# Editing a minibinder against a bacteriophage protein

The target is a bacteriophage protein, or possibly one domain of it: MSKRPWQKWSEQEEADLRRVWTADGPIKQYLDLFNGRSMHAVLAHGADMGLGERPNRNARAGHPTESAILRALKLGPMDSLELSAKTGISRRTVMKHLKALHAKRHVYVSAWERFGASGYPARIYALGNRKDAPRPPARTPGQKWQDRMSHLKKHRPDEYMRVMARRRANAQRRTGTAKRDIAAQALFGRATA

The starting binder has 63 residues: MSDEYFDENLFIALYKIYKDLFEDKYKKASPEEKEEIIREANAKFRDFFGEDAKDFDFRESLD

Co-folded model of the target and the binder:
């Protein structure tokens, strides 16, 4: 049985790793400095030394979309639309890879938010392996309408007033029978035409 | 072609996440459970990165 005690990192190897961490190109171009260590062993050790991200690397092997998503999530929790905007990757592709990252426990659902009055709740993803926030219950048609009116009242009060005026007029037609309408017409006459 | 585009910063990020995930369990584990944790961590890395991560071993990170 042959053993390879060269797994220990020397001070010279660590000094070389600090030096090349910010150098141009993928770390595999510098593996000659590390006594036959694999690219993965070198990257893992740099992470353990606290060197952070490599700013000038040029590696995109495997899952570039998942890297972009994880990098964006370091800025804070985001939904799939925010991740799409931040990464420049289509929302459909972002959602596909979020599902994969979630299954592997790299991300979790930290919250749910509804955008707009009629939208389904959207997942807010965060880095980590914590329990997902529970999905909110489905809204009833009455709750959906109420949310739409509240949004309209707050953001488009002119449109809100038009909707409420139309609704009042429609209700008067349903409850104001022709007999009562005839009485009102008699008091005010025909329209001036 | 995918070997030329290895995402080093994705590897670093996932390595730190996985180290944090397994470290407490590994510290408390029996010798048999420790071997299972290492196999699981290595398998998850190989699933994500393919055969490019076949030489990586989480044992050195967790011991």
């Amino acid at each position: 049985m042959s053993k390879r005690p060269w797994q220990k990192w020397s001070e010279q190897e660590e000094a070389d790793l600090r030096r090349v961490w910010t150098a141009d190109g993928p770390i595999k171009q510098y593996l000659d400095l590390f006594n036959g260590r694999s690219m993965h062993a070198v990257l893992a050790h740099g992470a353990d030394m606290g060197l952070g991200e490599r700013p000038n690397r040029n590696a995109r092997a495997g899952h570039p979309t998942e890297s972009a998503i994880l990098r964006a999530l370091k800025l804070g929790p985001m939904d799939s639309l925010e991740l799409s905007a931040k990464t420049g990757i289509s929302r459909r592709t972002v959602m596909k890879h979020l599902k994969a990252l979630h299954a592997k426990r790299h991300v979790y659902v930290s919250a749910w938010e509804r955008f707009g009055a009629s939208g389904y709740p959207a997942r807010i993803y965060a880095l980590g392996n914590r329990k997902d926030a529970p999905r909110p219950p489905a809204r009833t048609p009455g709750q959906k309408w109420q949310d739409r009116m509240s949004h309209l009242k707050k953001h488009r009060p002119d449109e809100y007033m038009r909707v409420m005026a139309r609704r009042r007029a429609n209700a008067q037609r349903r409850t104001g029978t022709a007999k009562r309408d005839i009485a009102a017409q008699a008091l005010f006459g025909r329209a001036t035409a | 072609m995918s070997d030329e585009y290895f995402d080093e910063n994705l590897f670093i990020a996932l390595y730190k996440i996985y180290k944090d995930l397994f470290e407490d369990k590994y510290k408390k584990a029996s010798p048999e459970e420790k071997e299972e944790i290492i196999r699981e961590a290595n398998a998850k890395f190989r699933d994500f990165f393919g055969e490019d991560a076949k030489d990586f071993d989480f044992r050195e990170s967790l011991d």

The binder's first helix lies across the target's W21, I27 and H40 to D48 stretch, and reaches a loop carrying the target's R54. All structures and binding verdicts here are computed, with no experiment behind them. Each candidate makes two binder edits to the working design, the best so far, and replaces it only if predicted to bind better.

## The first helix and its neighbours

What follows from N to R at position 9 and F to V at position 56? N9 touches target E53 and R57 and hydrogen-bonds to the R54 backbone, while F56 rests on target H40.

Predicted binding is about the same. In a shifted pose, R9 loses the hydrogen bond and sits near the like-charged target R57. V56 touches target H40 and A41, and binder D55 bonds to target S38, so gains may offset losses.

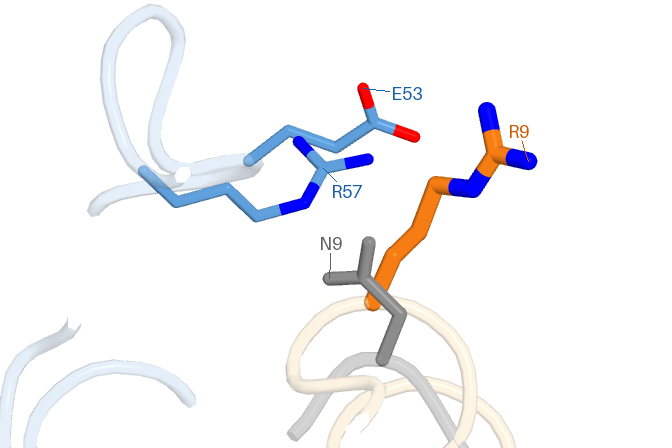
N to R at position 9 near target E53 and R57, with the old side chain gray, the new one orange and target residues blue. In every panel, a dashed line is a polar contact in that particular model; the text counts only contacts that most of the models share.

How does the binder take L to Y at position 14 and K to E at position 19? L14 has no steady contact, and K19 forms a salt bridge with target D48.

This candidate is predicted to bind worse. The pose shifts and Y14 reaches target L70, H106 and L127, but E19 puts a negative charge beside D48. Repulsion probably outweighs the added packing.

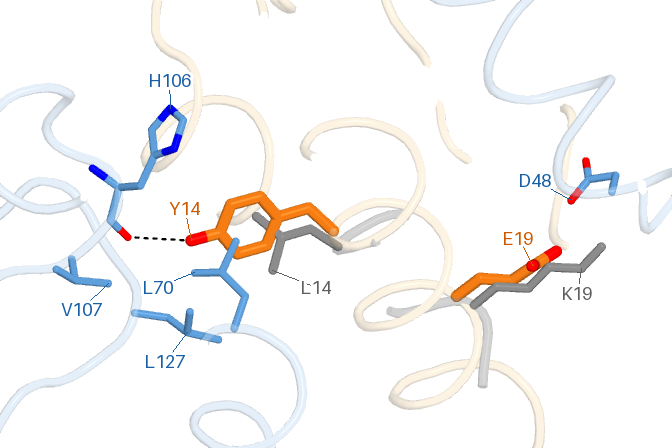
L to Y at position 14 and K to E at position 19, with target D48, L70, H106 and L127.

What about D to M at position 7 with L to I at position 14? D7 grazes target R57, and L14 has no lasting partner.

The result is a predicted gain and becomes the working design. M7 only brushes target N129 and I14 has no steady contact, so their own contacts explain little. The shifted pose may matter more: binder E4 gains a salt bridge with target K28 and binder D3 bonds to target H106, while binder F6 leaves target M39, H40 and L43.

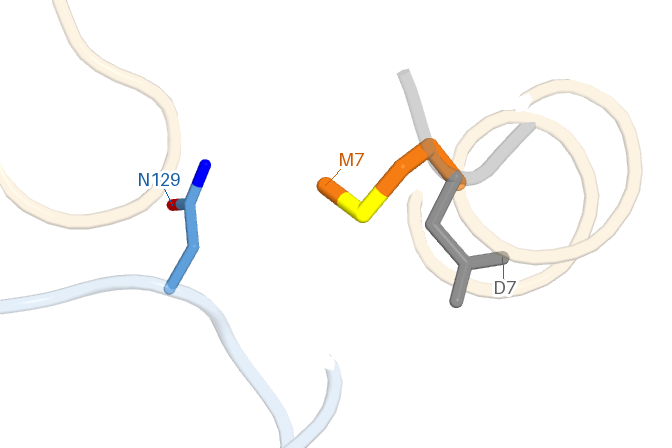
D to M at position 7, with target N129.

Now suppose M goes to H at position 7, and F to H at position 11? M7 skims target N129, and F11 lies against target H40, L43 and A44.

The candidate is expected to be a much weaker binder, and no reliable pose emerges. A more polar ring probably suits the leucine and alanine surface poorly, though position 7 may contribute.

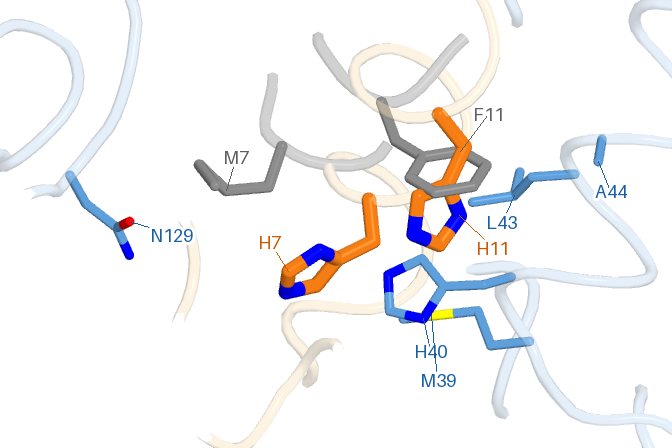
M to H at position 7 and F to H at position 11, with target H40, L43, A44 and N129.

What happens with Y to H at position 5 and F to D at position 11? Y5 bonds to the target backbone at A23 and G25 and touches G25 and R54 to N56. F11 covers target H40, L43 and A44.

A large predicted loss follows. H5 keeps those backbone bonds, but the pose shifts and D11 pairs with target R71, abandoning the old patch. Both replacements of F11 suggest that this patch prefers a nonpolar partner.

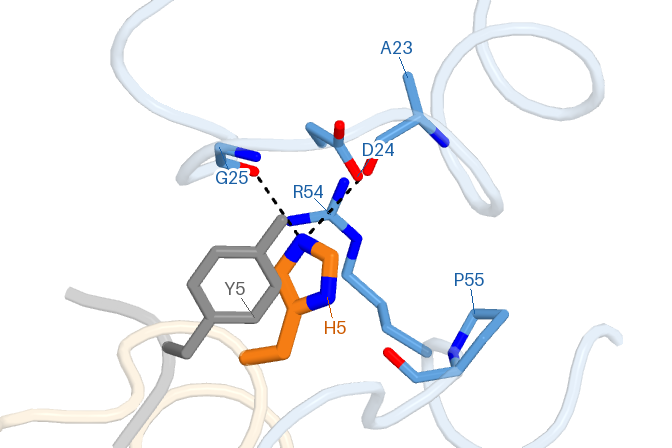
Y to H at position 5, with target A23, G25, R54 and P55.

Where do E to L at position 8 and F to L at position 48 lead? E8 touches target P26, I27 and L43, bonds to the I27 backbone and forms a salt bridge with R54. F48, on the second helix, contacts target L127.

This is a far poorer predicted binder, without a dependable pose. Leucine can make neither of E8's polar bonds, a plausible cause, although losing the F48 ring could also count.

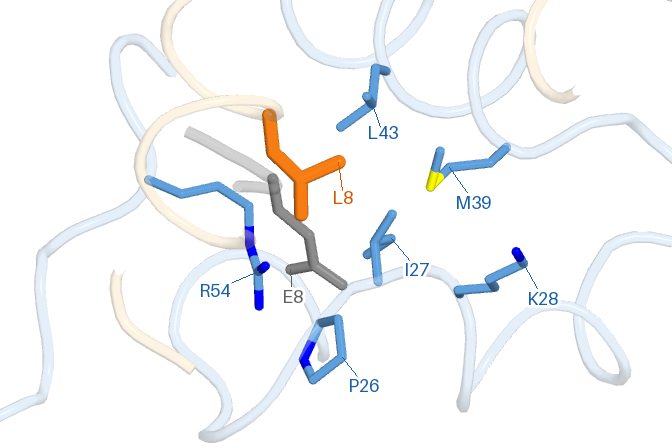
E to L at position 8, with target P26, I27, L43 and R54.

How do F to L at position 6 and Y to R at position 15 fare? F6 now sits against target L70 and H106. Y15 covers target A44, A47 and D48 and hydrogen-bonds to D48.

The candidate is predicted to bind worse. L6 trades target H106 for S67, and R15 makes a salt bridge with D48 but leaves A47. Charge pairing may not make up for the packing of aromatic rings.

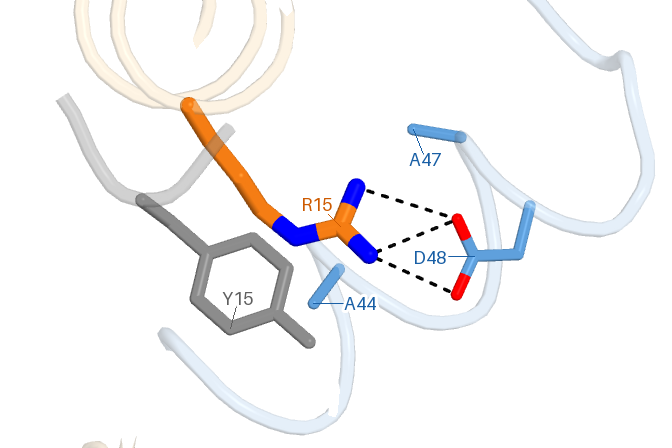
Y to R at position 15, with target A44, A47 and D48.

## The helix's start and the flanking contacts

What comes of Y to I at position 5 and S to F at position 61? Y5 bonds to the target backbone at A23 and G25, and S61, on the third helix, just reaches target A44.

The pair is expected to make a stronger binder, and both edits are kept. I5 lacks those bonds but still touches target G25 and N56, while F61 settles on target A41 and A44. Covering these small nonpolar residues plausibly helps, though neither edit is tested alone.

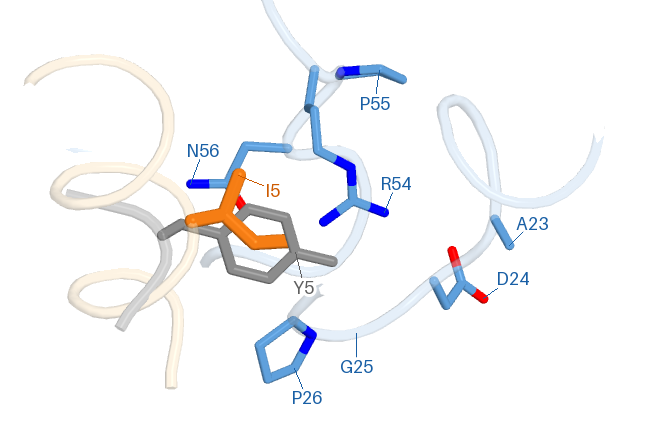
Y to I at position 5, with target A23, G25 and N56.

And E to L at position 4 with F to L at position 61? E4 touches target P26 and pairs with K28, while F61 covers target A41 and A44.

The predicted loss is large, and the pose is uncertain. Both a salt bridge and an aromatic ring are removed, but the contacts cannot show whether either explains the drop.

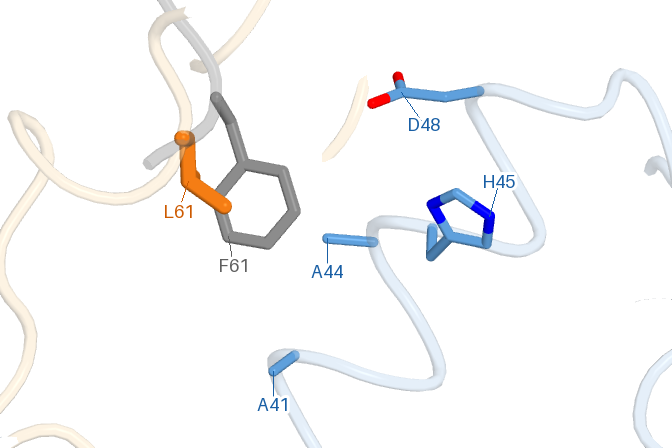
F to L at position 61, with target A41, A44 and H45.

What is the effect of Y to M at position 15 and F to Y at position 48? Y15 spans target A44, A47 and D48, and F48 leans on target L127.

This candidate is predicted to bind much worse. In a shifted pose, Y48 keeps L127 and adds backbone bonds to target G128 and N129, but M15 merely grazes A44. Like arginine, methionine seems unable to match tyrosine's combination of broad ring and hydroxyl.

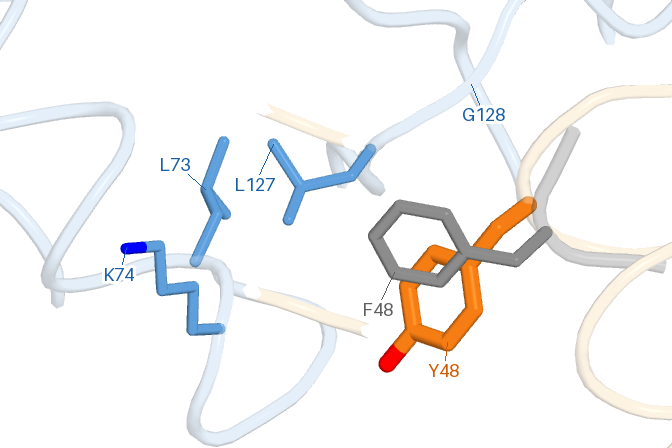
F to Y at position 48, with target K74, L127 and G128.

What if E goes to Q at position 4 and E to M at position 8? These glutamates pair with target K28 and R54 respectively, and E8 also bonds to the target's I27 backbone.

A far weaker binder is expected, with no trustworthy pose. Both uncharged replacements at position 8 accompany large predicted losses, suggesting that its carboxylate anchors the helix.

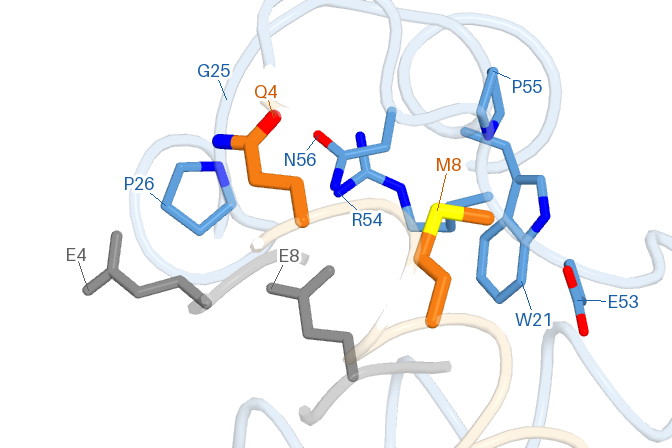
E to Q at position 4 and E to M at position 8, with target W21, P26 and R54.

How about M to K at position 7 and D to E at position 47? M7 now contacts target H106, and D47 holds target R130 through a salt bridge and a backbone hydrogen bond.

Predicted binding hardly changes. K7 still touches H106, probably because its long chain resembles methionine's. E47 only brushes target Y108, L127 and R130, suggesting that the salt bridge is dispensable.

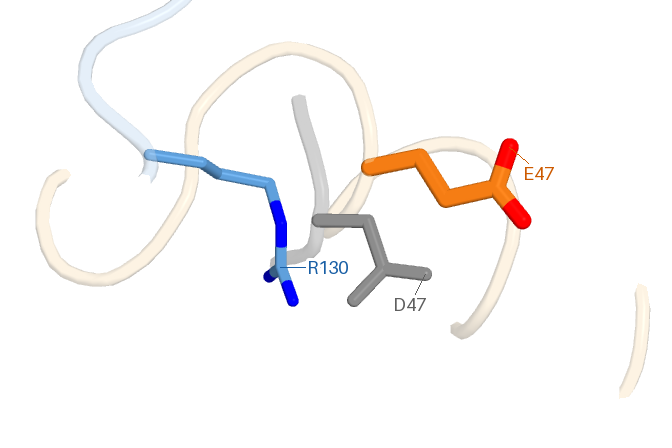
D to E at position 47, with target R130.

What do E to P at position 4 and A to V at position 53 bring? E4 meets target P26 and K28, and A53, in a loop, grazes target H40.

This is a better predicted binder and takes over as the working design. P4 keeps P26 without the salt bridge, V53 packs against H40, and binder D3 bonds to target N56. Proline often suits a helix's first turn, and valine offers more nonpolar surface, so either may help. Losing the K28 bridge alone seems unlikely to explain the earlier results with L4 and Q4.

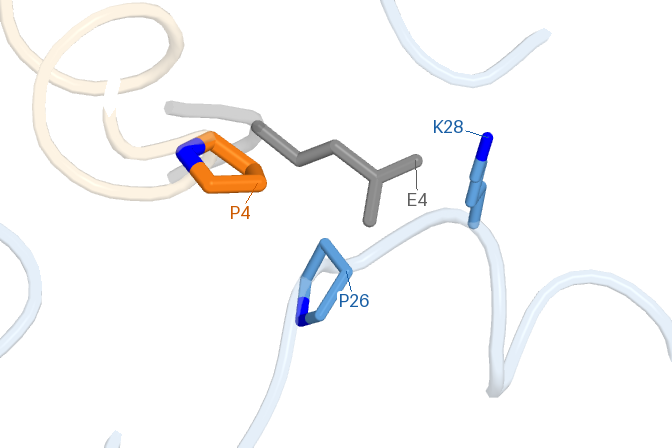
E to P at position 4, with target P26 and K28.

## The outer edge and the second helix

What follows from I to D at position 17 and E to D at position 60? I17 has no steady partner, and E60 touches target W6.

The predicted binding stays level. D17 gains a salt bridge with target K74, and D60 keeps W6. The new bridge may only repay the cost of shedding water from its charges.

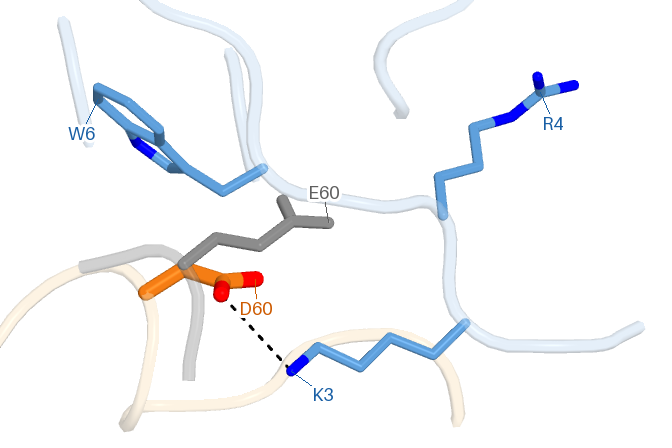
E to D at position 60, with target K3, R4 and W6.

How does F to M at position 45 fare alongside E to D at position 60? F45 makes no sustained target contact, while E60 rests on target W6.

The outcome is a large predicted loss. The pose is different, and neither new residue holds the target. Since D60 is tolerated in the previous candidate, M45 is the likelier cause, perhaps because F45 supports the binder's own fold.

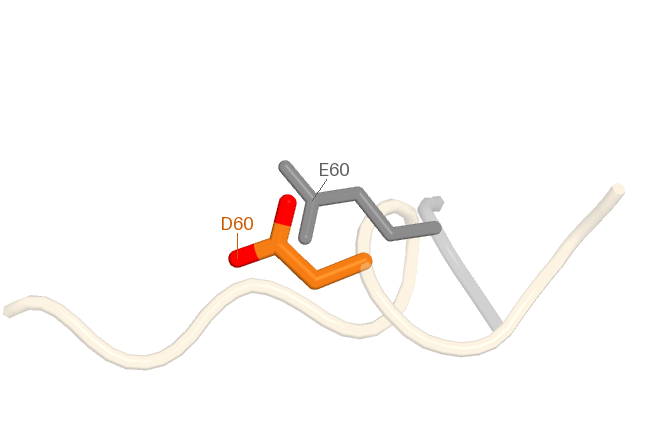
E to D at position 60, with no target residue close enough to draw.

What about F to P at position 49, again with E to D at position 60? F49 skims target N129, and E60 contacts target W6.

No real change in binding is predicted. P49 lightly touches target H106 and N129, and D60 retains W6. Position 49 appears to contribute little to the interface.

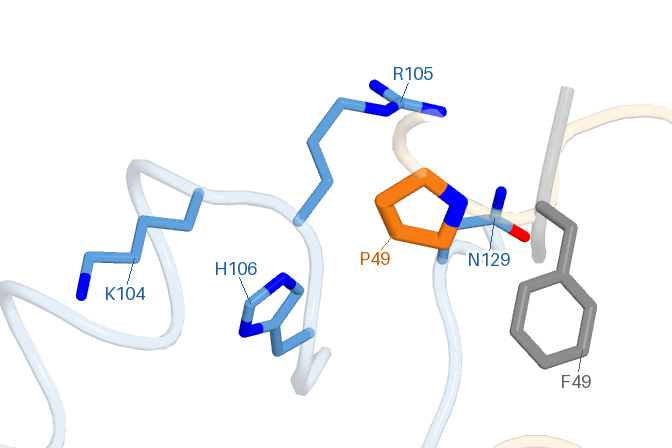
F to P at position 49, with target H106 and N129.

## The whole interface

The best design carries E to P at position 4, Y to I at position 5, D to M at position 7, L to I at position 14, A to V at position 53 and S to F at position 61. It is predicted to bind far better than the start, with a confidently modelled interface.

Its sequence is: MSDPIFMENLFIAIYKIYKDLFEDKYKKASPEEKEEIIREANAKFRDFFGEDVKDFDFREFLD

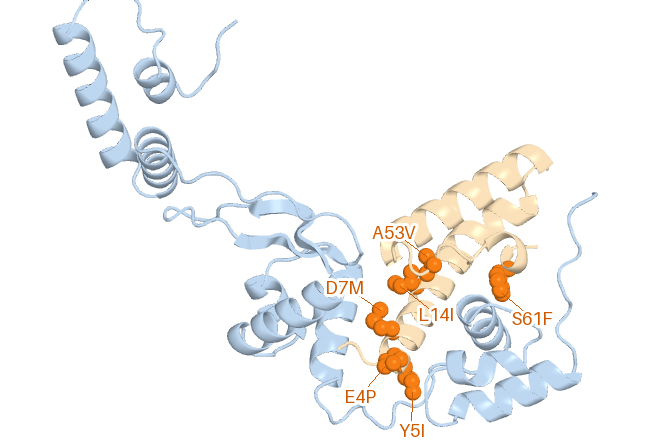
The final complex, with the target pale blue, the binder pale orange and side chains that differ from the start as orange spheres.

Although paired edits leave individual credit uncertain, the predictions favor a first helix with glutamate at position 8 for target I27 and R54, phenylalanine at 11 for target H40, L43 and A44, tyrosine at 15 for target A44 to D48, and lysine at 19 for target D48. Around it, they favor proline at binder position 4 and nonpolar side chains at 5, 53 and 61, with F45 and F48 retained. Binder positions 47, 49 and 60 tolerate the changes tried. The predictions argue against an uncharged residue at 8, a polar one at 11, removing the ring at 15, and placing an acid beside the target's D48.